# Side-chain replacements in an antibody Fv modelled against ApaG

The starting design was an antibody Fv that sat against strands and loops of the Co2+/Mg2+ efflux protein ApaG from unclassified *Roseateles*. All structures and binding outcomes described here were computed, not measured.

Target sequence: MANPCFSCSVAVQSLPEQTHLEQGLYAFSYTLTIENTGDVMAQLIGRHWEITDARGQVQIVDGLAVVGHQPVLAPGQSFQYSSWAQIGTPQGTMRGRFLCVTEACDIFHAEVAEFLLADSASLH

Starting design: VH: DVKLVESGGGLVKPGGSLKLSCAASGFTFSKYAMSWVRQTPEKRLEWVAIIYANGAFKYYSDSVKGRFTISRDNAKNTLYLQMSSLKSEDTAMYYCTRALGENDFPNYLAYWGQGTSVTVSS VL: DIQMTQSPASLSASVGETVTITCRASGNVLNNLAWYQQKQGKSPQLLVYNANLLADGVPSRFSGSGSGTQYSLKINSLQPEDFGSYYCQHAFGMRPTFGGGTKLEIK

Predicted complex (target, then binder):
């Protein structure tokens, strides 16, 4: 029996040079590493993000691909990319999932657990 | 097929104004960040301005900030660049460009128009 | 803003040779780096994105590499259609910037 699984890890950095305080916008970069920890080859098709600021305002991002790419990963292979987000508060959270498909056309999701969007200095 | 067609360039005196347009087709315009990039006579590429897909966020290079305004009309699939207080150093070929990914923030410029020429000369 | 320093400014090579163009960023761009080709009289075309991914239709003799602040474009076995100008660009943050360009000429 096939066991498809992509595992995701995230690193976050604030972007102080890209933050626009006069507009009330705070920018963060995130780097995702997506690894095929399953036993079958599979392809990332699309993404769903929920980005929540400290006031509870939620942005939804849905789209095909990541950075314009739909990686095909054999077991043990990984793909890493960076992107960024803007929120209306100095801190917030982000969570989501990737829609993926195996060679046999079985659909599965790779979950990205909620992670903090914060400047490391603000955690002082 | 993605198609970007710039227009509105020409010869103008210093201190003058021009408005550039870029007609877009072959994709869902409202889902993509759009940029203006110019190429100087010395063949340097200079990013000029960007407007993100949500329409609310605009960014300008320091050399044009306060003088140029980027805008978009998603109903007409058209990108604009209003240029004011033009200087000789604004002389360049101006390209309309589209981001690679929809709803993405990294600005890889996947599609470029043919360009429209702007000459600022006495 | 992050500044991109590209070298060399010009390069002469023969068909069949392998060349490398380099680009240095003034700060870490986290592999958010692109390479563009501009043939004489044409608009630039995207070659490489995310430091090492080839855009659609780009031949496999092109490859991108690097990390952090240092990136390279390698062209193996040059073909006549490869001569022209090459530019790097960071895509990190809201305000991308370009390198100064490299003109690749036939020897």
């Amino acid at each position: 029996m096939a066991n498809p699984c992509f595992s995701c890890s995230v690193a976050v950095q604030s972007l102080p040079e890209q933050t626009h305080l006069e507009q009330g916008l705070y920018a963060f970069s995130y780097t995702l590493t997506i690894e095929n920890t399953g036993d079958v080859m599979a392809q990332l098709i699309g993404r769903h993000w929920e980005i929540t600021d400290a006031r509870g305002q939620v942005q939804i991002v849905d789209g095909l691909a990541v950075v314009g790419h739909q990686p095909v990963l054999a077991p043990g292979q990984s793909f890493q990319y960076s992107s960024w987000a803007q929120i209306g508060t100095p801190q917030g959270t982000m969570r989501g999932r990737f829609l993926c498909v195996t060679e046999a056309c079985d659909i599965f999701h790779a979950e990205v657990a909620e992670f903090l969007l914060a400047d490391s200095a603000s955690l002082h | 097929d993605v198609k970007l067609v710039e227009s509105g360039g020409g010869l103008v005196k210093p201190g003058g104004s021009l408005k550039l347009s870029c007609a877009a087709s072959g994709f869902t315009f409202s889902k993509y960040a759009m940029s203006w990039v110019r190429q100087t006579p010395e063949k340097r590429l200079e990013w000029v301005a960007i407007i993100y897909a949500n329409g609310a966020f605009k960014y300008y290079s320091d050399s044009v900030k306060g003088r140029f305004t980027i805008s978009r009309d998603n109903a007409k699939n058209t990108l604009y660049l209003q240029m004011s207080s033009l200087k000789s150093e604004d002389t360049a070929m101006y390209y309309c460009t589209r981001a690679l990914g929809e709803n993405d923030f990294p600005n890889y410029l996947a599609y470029w128009g043919q360009g429209t020429s702007v000459t600022v000369s006495s | 803003d992050i500044q991109m320093t590209q070298s060399p400014a010009s390069l002469s090579a023969s068909v069949g040779e392998t060349v490398t163009i380099t680009c240095r960023a003034s700060g870490n761009v986290l592999n958010n780096l692109a390479w563009y080709q501009q043939k004489q009289g044409k608009s630039p075309q995207l070659l490489v994105y995310n430091a090492n991914l080839l855009a659609d239709g780009v031949p496999s003799r092109f490859s991108g590499s690097g990390s952090g602040t240092q990136y390279s474009l390698k062209i193996n076995s040059l073909q006549p259609e490869d001569f022209g100008s090459y530019y790097c660009q960071h895509a990190f943050g809201m305000r991308p910037t370009f390198g100064g360009g490299t003109k690749l000429e036939i020897k």

Antibody residues are marked HC (heavy chain) or LC (light chain) and numbered sequentially along each chain; unmarked residues belong to the target.

In CDR-H3, HC E102, HC N103 and HC D104 made polar contacts around R47, including a salt bridge from HC D104, while HC F105 and HC P106 lay against W84. CDR-H2 reached H20, L25 and Q86, and the light chain touched L15, S29, H69, F79 and W84. Each variant was built on and compared with the best design so far, termed the template.

## 1. HC Y59R/G101P/Y108F

HC Y59 in CDR-H2 rested against H20 and hydrogen-bonded to Q86. In CDR-H3, HC G101 had no persistent contact and HC Y108 grazed V67. Predicted affinity fell sharply, and the variant could not be placed reliably on the target. Arginine may have disrupted the tyrosine's contacts, or proline may have distorted the loop, but the replacements were not tested separately.

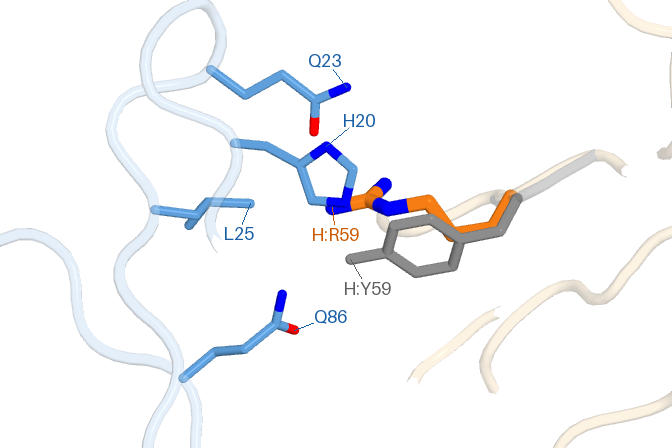
HC Y59R laid onto the template's pose near H20, L25 and Q86, with the old side chain gray, the new one orange and target residues blue. Each close-up shows one of several predicted models, with close polar atoms joined by dashes; the discussion ignores those that don't recur across predictions.

## 2. HC P106V

HC P106 in CDR-H3 lay against V67, S83 and W84. The variant was expected to be a much stronger binder and became the template. Valine kept the contacts with V67 and S83 but not W84. HC E102 gained packing and a hydrogen bond with L64, and LC M94 reached H20. The HC D104–R47 salt bridge was lost, as were the HC F57–L25 and LC M94–Q86 contacts. Removing proline's backbone constraint probably let the loop resettle while preserving a small nonpolar side chain.

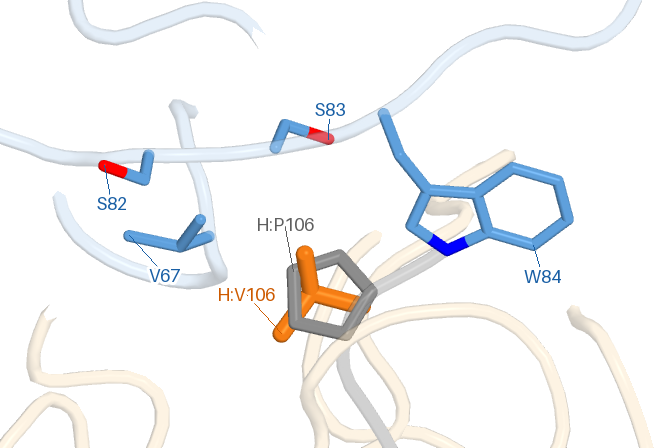
HC P106V beside V67, S83 and W84.

## 3. HC E102V

HC E102 in CDR-H3 lay along G63 and L64, hydrogen-bonded to the L64 backbone and bound R47 through its own backbone. Predicted affinity fell, and the template was retained. Valine preserved only the bond to R47, probably because it lacked both the reach and the hydrogen-bond acceptor of glutamate.

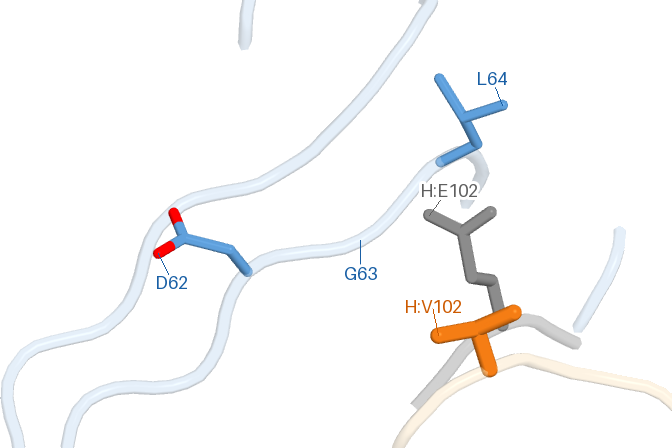
HC E102V beside D62, G63 and L64.

## 4. HC F57Y with LC F92G/R95T

HC F57 in CDR-H2 grazed Q59 and Q86. In CDR-L3, LC F92 rested on L15 and S29 and made a backbone hydrogen bond to Q18, while LC R95 brushed Q18 and H20. Predicted affinity was essentially unchanged, so the template stayed. HC Y57 and LC T95 remained marginal, and LC G92 had no lasting contact. The lost aromatic packing was apparently dispensable, although opposing effects could have cancelled.

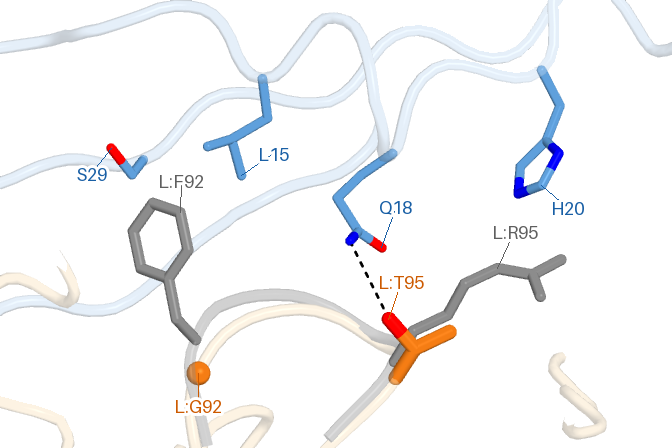
LC F92G/R95T near L15, Q18, H20 and S29.

## 5. HC D104K

HC D104 in CDR-H3 hydrogen-bonded to the V67 backbone. The variant was expected to be a far weaker binder and was set aside. No dependable binding geometry emerged. Lysine cannot accept a hydrogen bond as aspartate does, and its positive charge was probably unfavorable near R47.

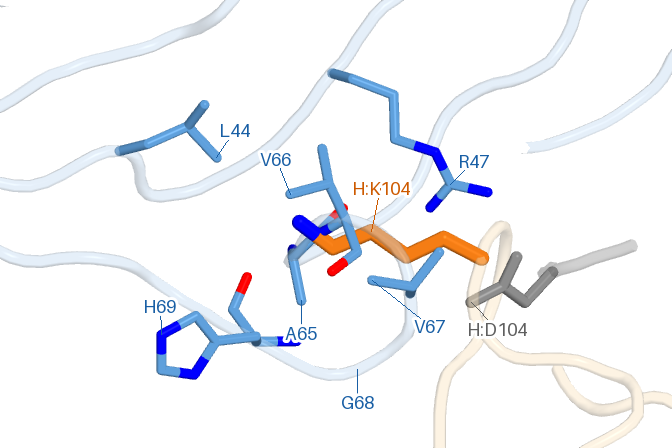
HC D104K laid onto the template's pose near R47, V67 and G68.

## 6. HC L100K/N103D with LC Y49V

In CDR-H3, HC L100 touched G68, and HC N103 hydrogen-bonded to the D62 backbone and, through its own backbone, to R47. Framework residue LC Y49 skimmed V67, G68 and H69. Predicted affinity fell, and the template was kept. HC K100 added a hydrogen bond to the G68 backbone, while LC V49 only grazed V67. HC D103 kept the R47 bond and touched V61 but lost D62, plausibly because aspartate lacks asparagine's amide donor and shares the charge of D62. No replacement could be blamed individually.

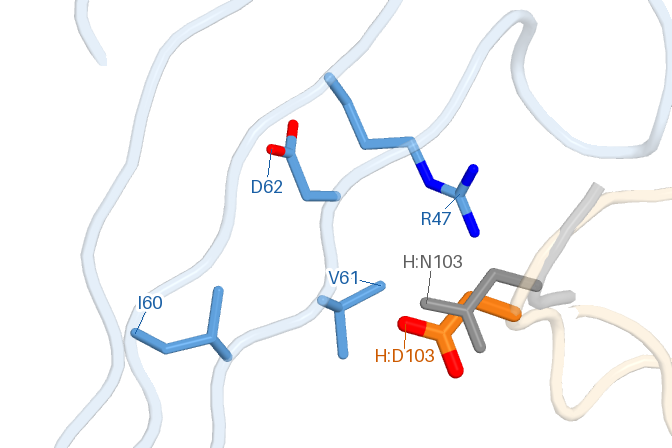
HC N103D beside R47, V61 and D62.

## 7. HC G101S/E102M with LC F92T

HC G101 brushed G68, HC E102 engaged R47, G63 and L64, and LC F92 contacted L15, Q18 and S29. A large fall in predicted affinity left the template in place. HC S101 made only glancing contacts, and LC T92 held only L15. New hydrogen bonds, from LC N32 to S82 and LC R95 to Q18, evidently did not compensate. Like valine in variant 3, HC M102 kept only the backbone bond to R47, suggesting that length could not substitute for the carboxylate. The other replacements may also have contributed.

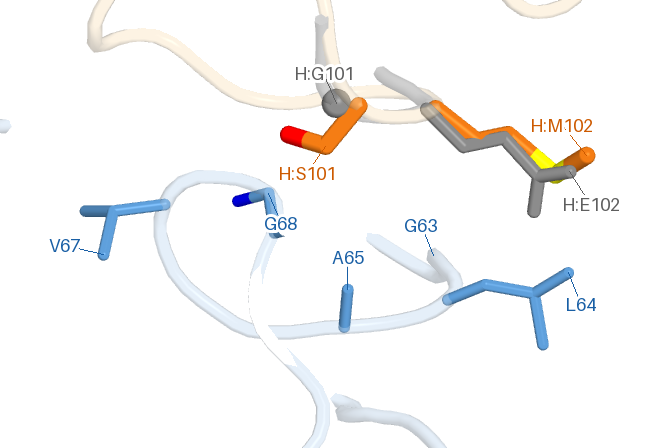
HC G101S/E102M near G63, L64, V67 and G68.

## 8. HC F57Y/A99V/F105M

HC F57 lightly touched Q59 and Q86. In CDR-H3, HC A99 had no regular target contact, while HC F105 lay against W84 and bound it through a backbone hydrogen bond. Predicted affinity rose, and this variant became the template. HC Y57 now rested against Q86, HC V99 stayed off the target, and HC M105 kept both interactions with W84. Flexible methionine may have fitted the indole well, or valine may have steadied the loop. The gain could not be assigned, and HC F57Y had also appeared in the neutral variant 4.

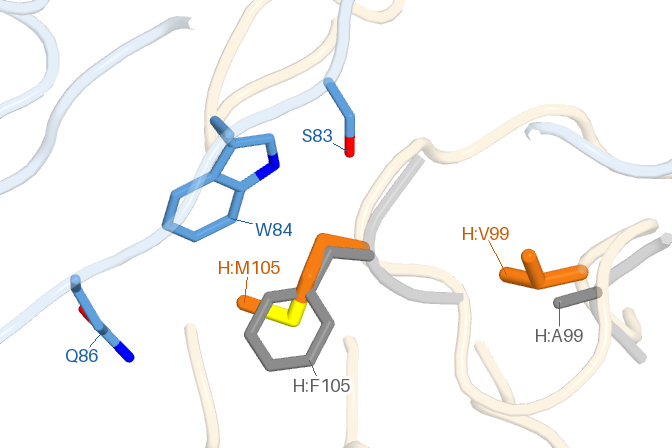
HC A99V/F105M with S83, W84 and Q86.

## 9. HC K58T/A110G with LC R95T

HC K58 in CDR-H2 and HC A110 in CDR-H3 made no sustained contact, and LC R95 grazed Q18. The variant was expected to bind about as well as the template and was not adopted. LC T95 still grazed Q18 and the other positions remained uninvolved, consistent with peripheral roles.

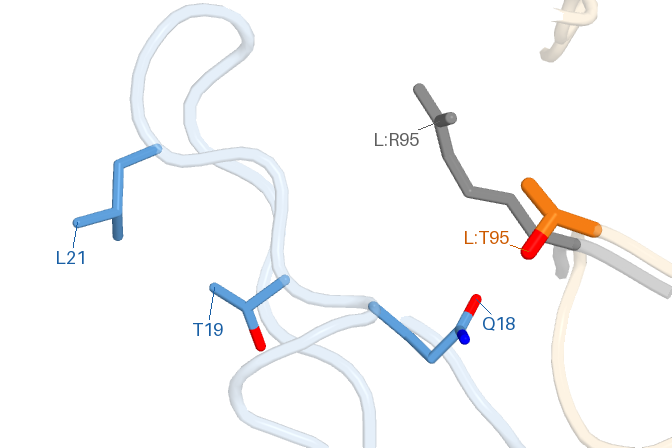
LC R95T near Q18, T19 and L21.

## 10. LC F92G

LC F92 lay against L15 and S29. Predicted affinity held level, and the template was retained. Glycine gave up both contacts, while HC Y52 gained one with W84. As in variant 4, the ring appeared nonessential.

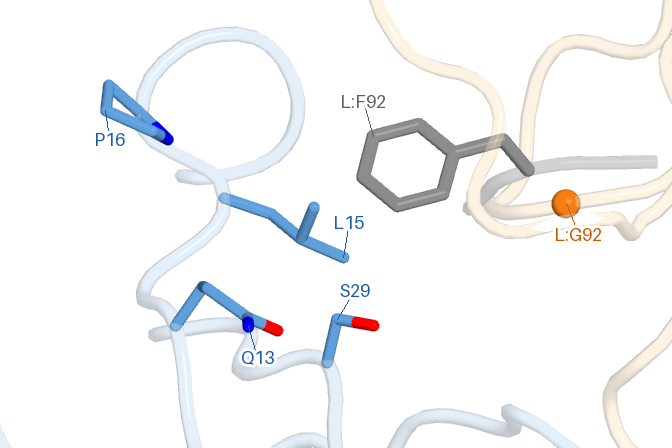
LC F92G near L15 and S29.

## 11. HC A56G

HC A56 in CDR-H2 did not consistently touch the target. Expected binding strength was similar, so the template stood. Glycine also made no contact, and HC Y52 again met W84, without evident benefit.

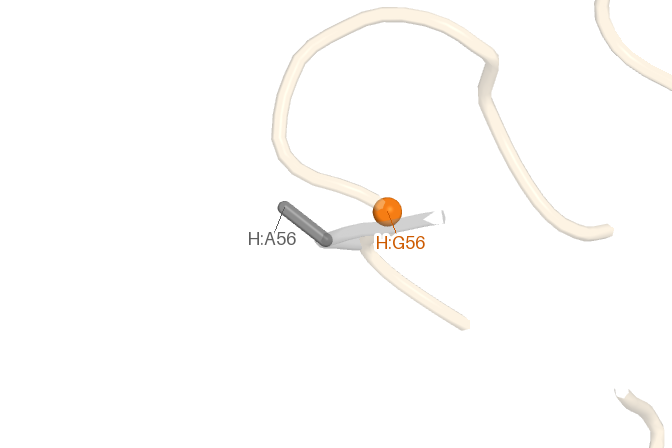
HC A56G, with no target residue close enough to be drawn.

## 12. HC A33G

HC A33 in CDR-H1 had no stable contact. Predicted affinity showed little change, and the replacement was not kept. Glycine remained off the target, but the HC D104–V67 hydrogen bond disappeared. This suggested that variant 5 had suffered from more than the loss of that bond.

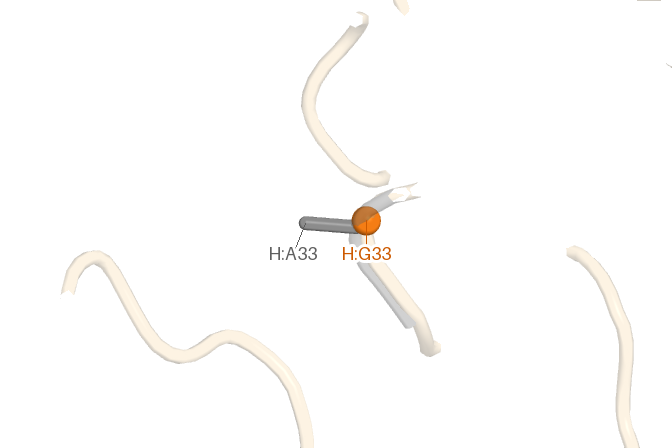
HC A33G, with no target residue within drawing range.

## 13. LC P96L

LC P96 in CDR-L3 made no lasting contact. The variant was expected to be a comparable binder and did not displace the template. Leucine likewise found no partner, so its added nonpolar surface presumably went unused.

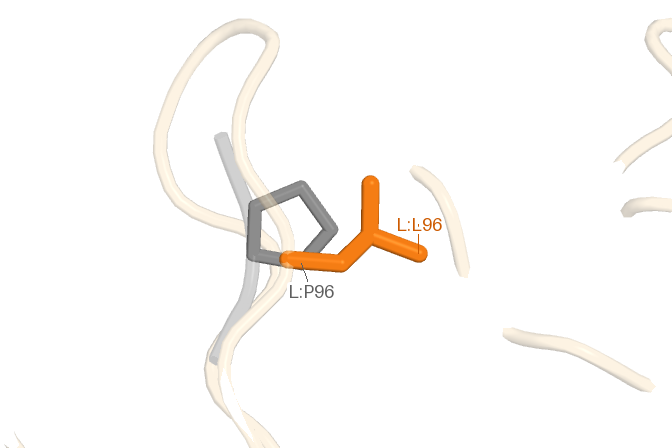
LC P96L, with no target residue near enough to show.

## 14. LC N31T

LC N31 in CDR-L1 did not regularly engage the target. Predicted affinity stayed about the same, as did the template. Threonine formed no persistent contact either, as might be expected of a small polar exchange outside the contact surface.

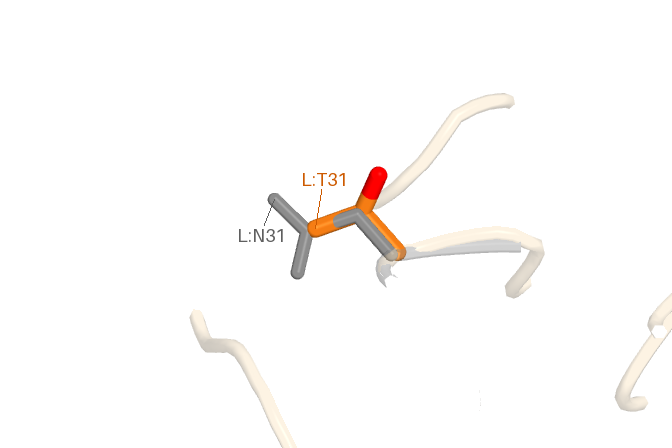
LC N31T, with no nearby target residue drawn.

## Final design and target preferences

The best design was variant 8, carrying HC F57Y/A99V/F105M/P106V and the original light chain. Its interface was modelled with confidence, and its predicted affinity was far above that of the starting design.

Final design: VH: DVKLVESGGGLVKPGGSLKLSCAASGFTFSKYAMSWVRQTPEKRLEWVAIIYANGAYKYYSDSVKGRFTISRDNAKNTLYLQMSSLKSEDTAMYYCTRVLGENDMVNYLAYWGQGTSVTVSS VL: DIQMTQSPASLSASVGETVTITCRASGNVLNNLAWYQQKQGKSPQLLVYNANLLADGVPSRFSGSGSGTQYSLKINSLQPEDFGSYYCQHAFGMRPTFGGGTKLEIK

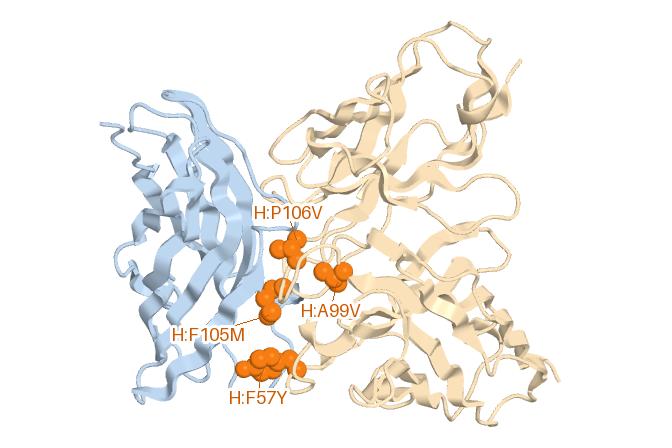
The final complex, with ApaG pale blue, the Fv pale orange and side chains differing from the start as orange spheres.

The predictions favored a CDR-H3 with polar residues facing R47 and the exposed backbone from D62 to V67: glutamate at HC 102, aspartate at HC 104 and, less certainly, asparagine at HC 103. Nonpolar residues suited the adjacent surface, with valine preferred to proline at HC 106 against V67 and S83, and methionine or phenylalanine at HC 105 against W84.

Around this core, HC Y57 and HC Y59 met Q86, LC Y49 and LC L53 covered H69, LC L30 and LC N32 met S82, and LC G93 and LC M94 engaged W84. Most of these were not individually tested. The ring at LC 92 was dispensable, and replacements at noncontacting positions generally offered little.

The predictions argued most directly against a positive charge at HC 104 and a nonpolar side chain at HC 102. Replacements of HC Y59, HC L100, HC G101, HC N103, HC Y108 and LC Y49 also warranted caution, although they were examined only in combinations.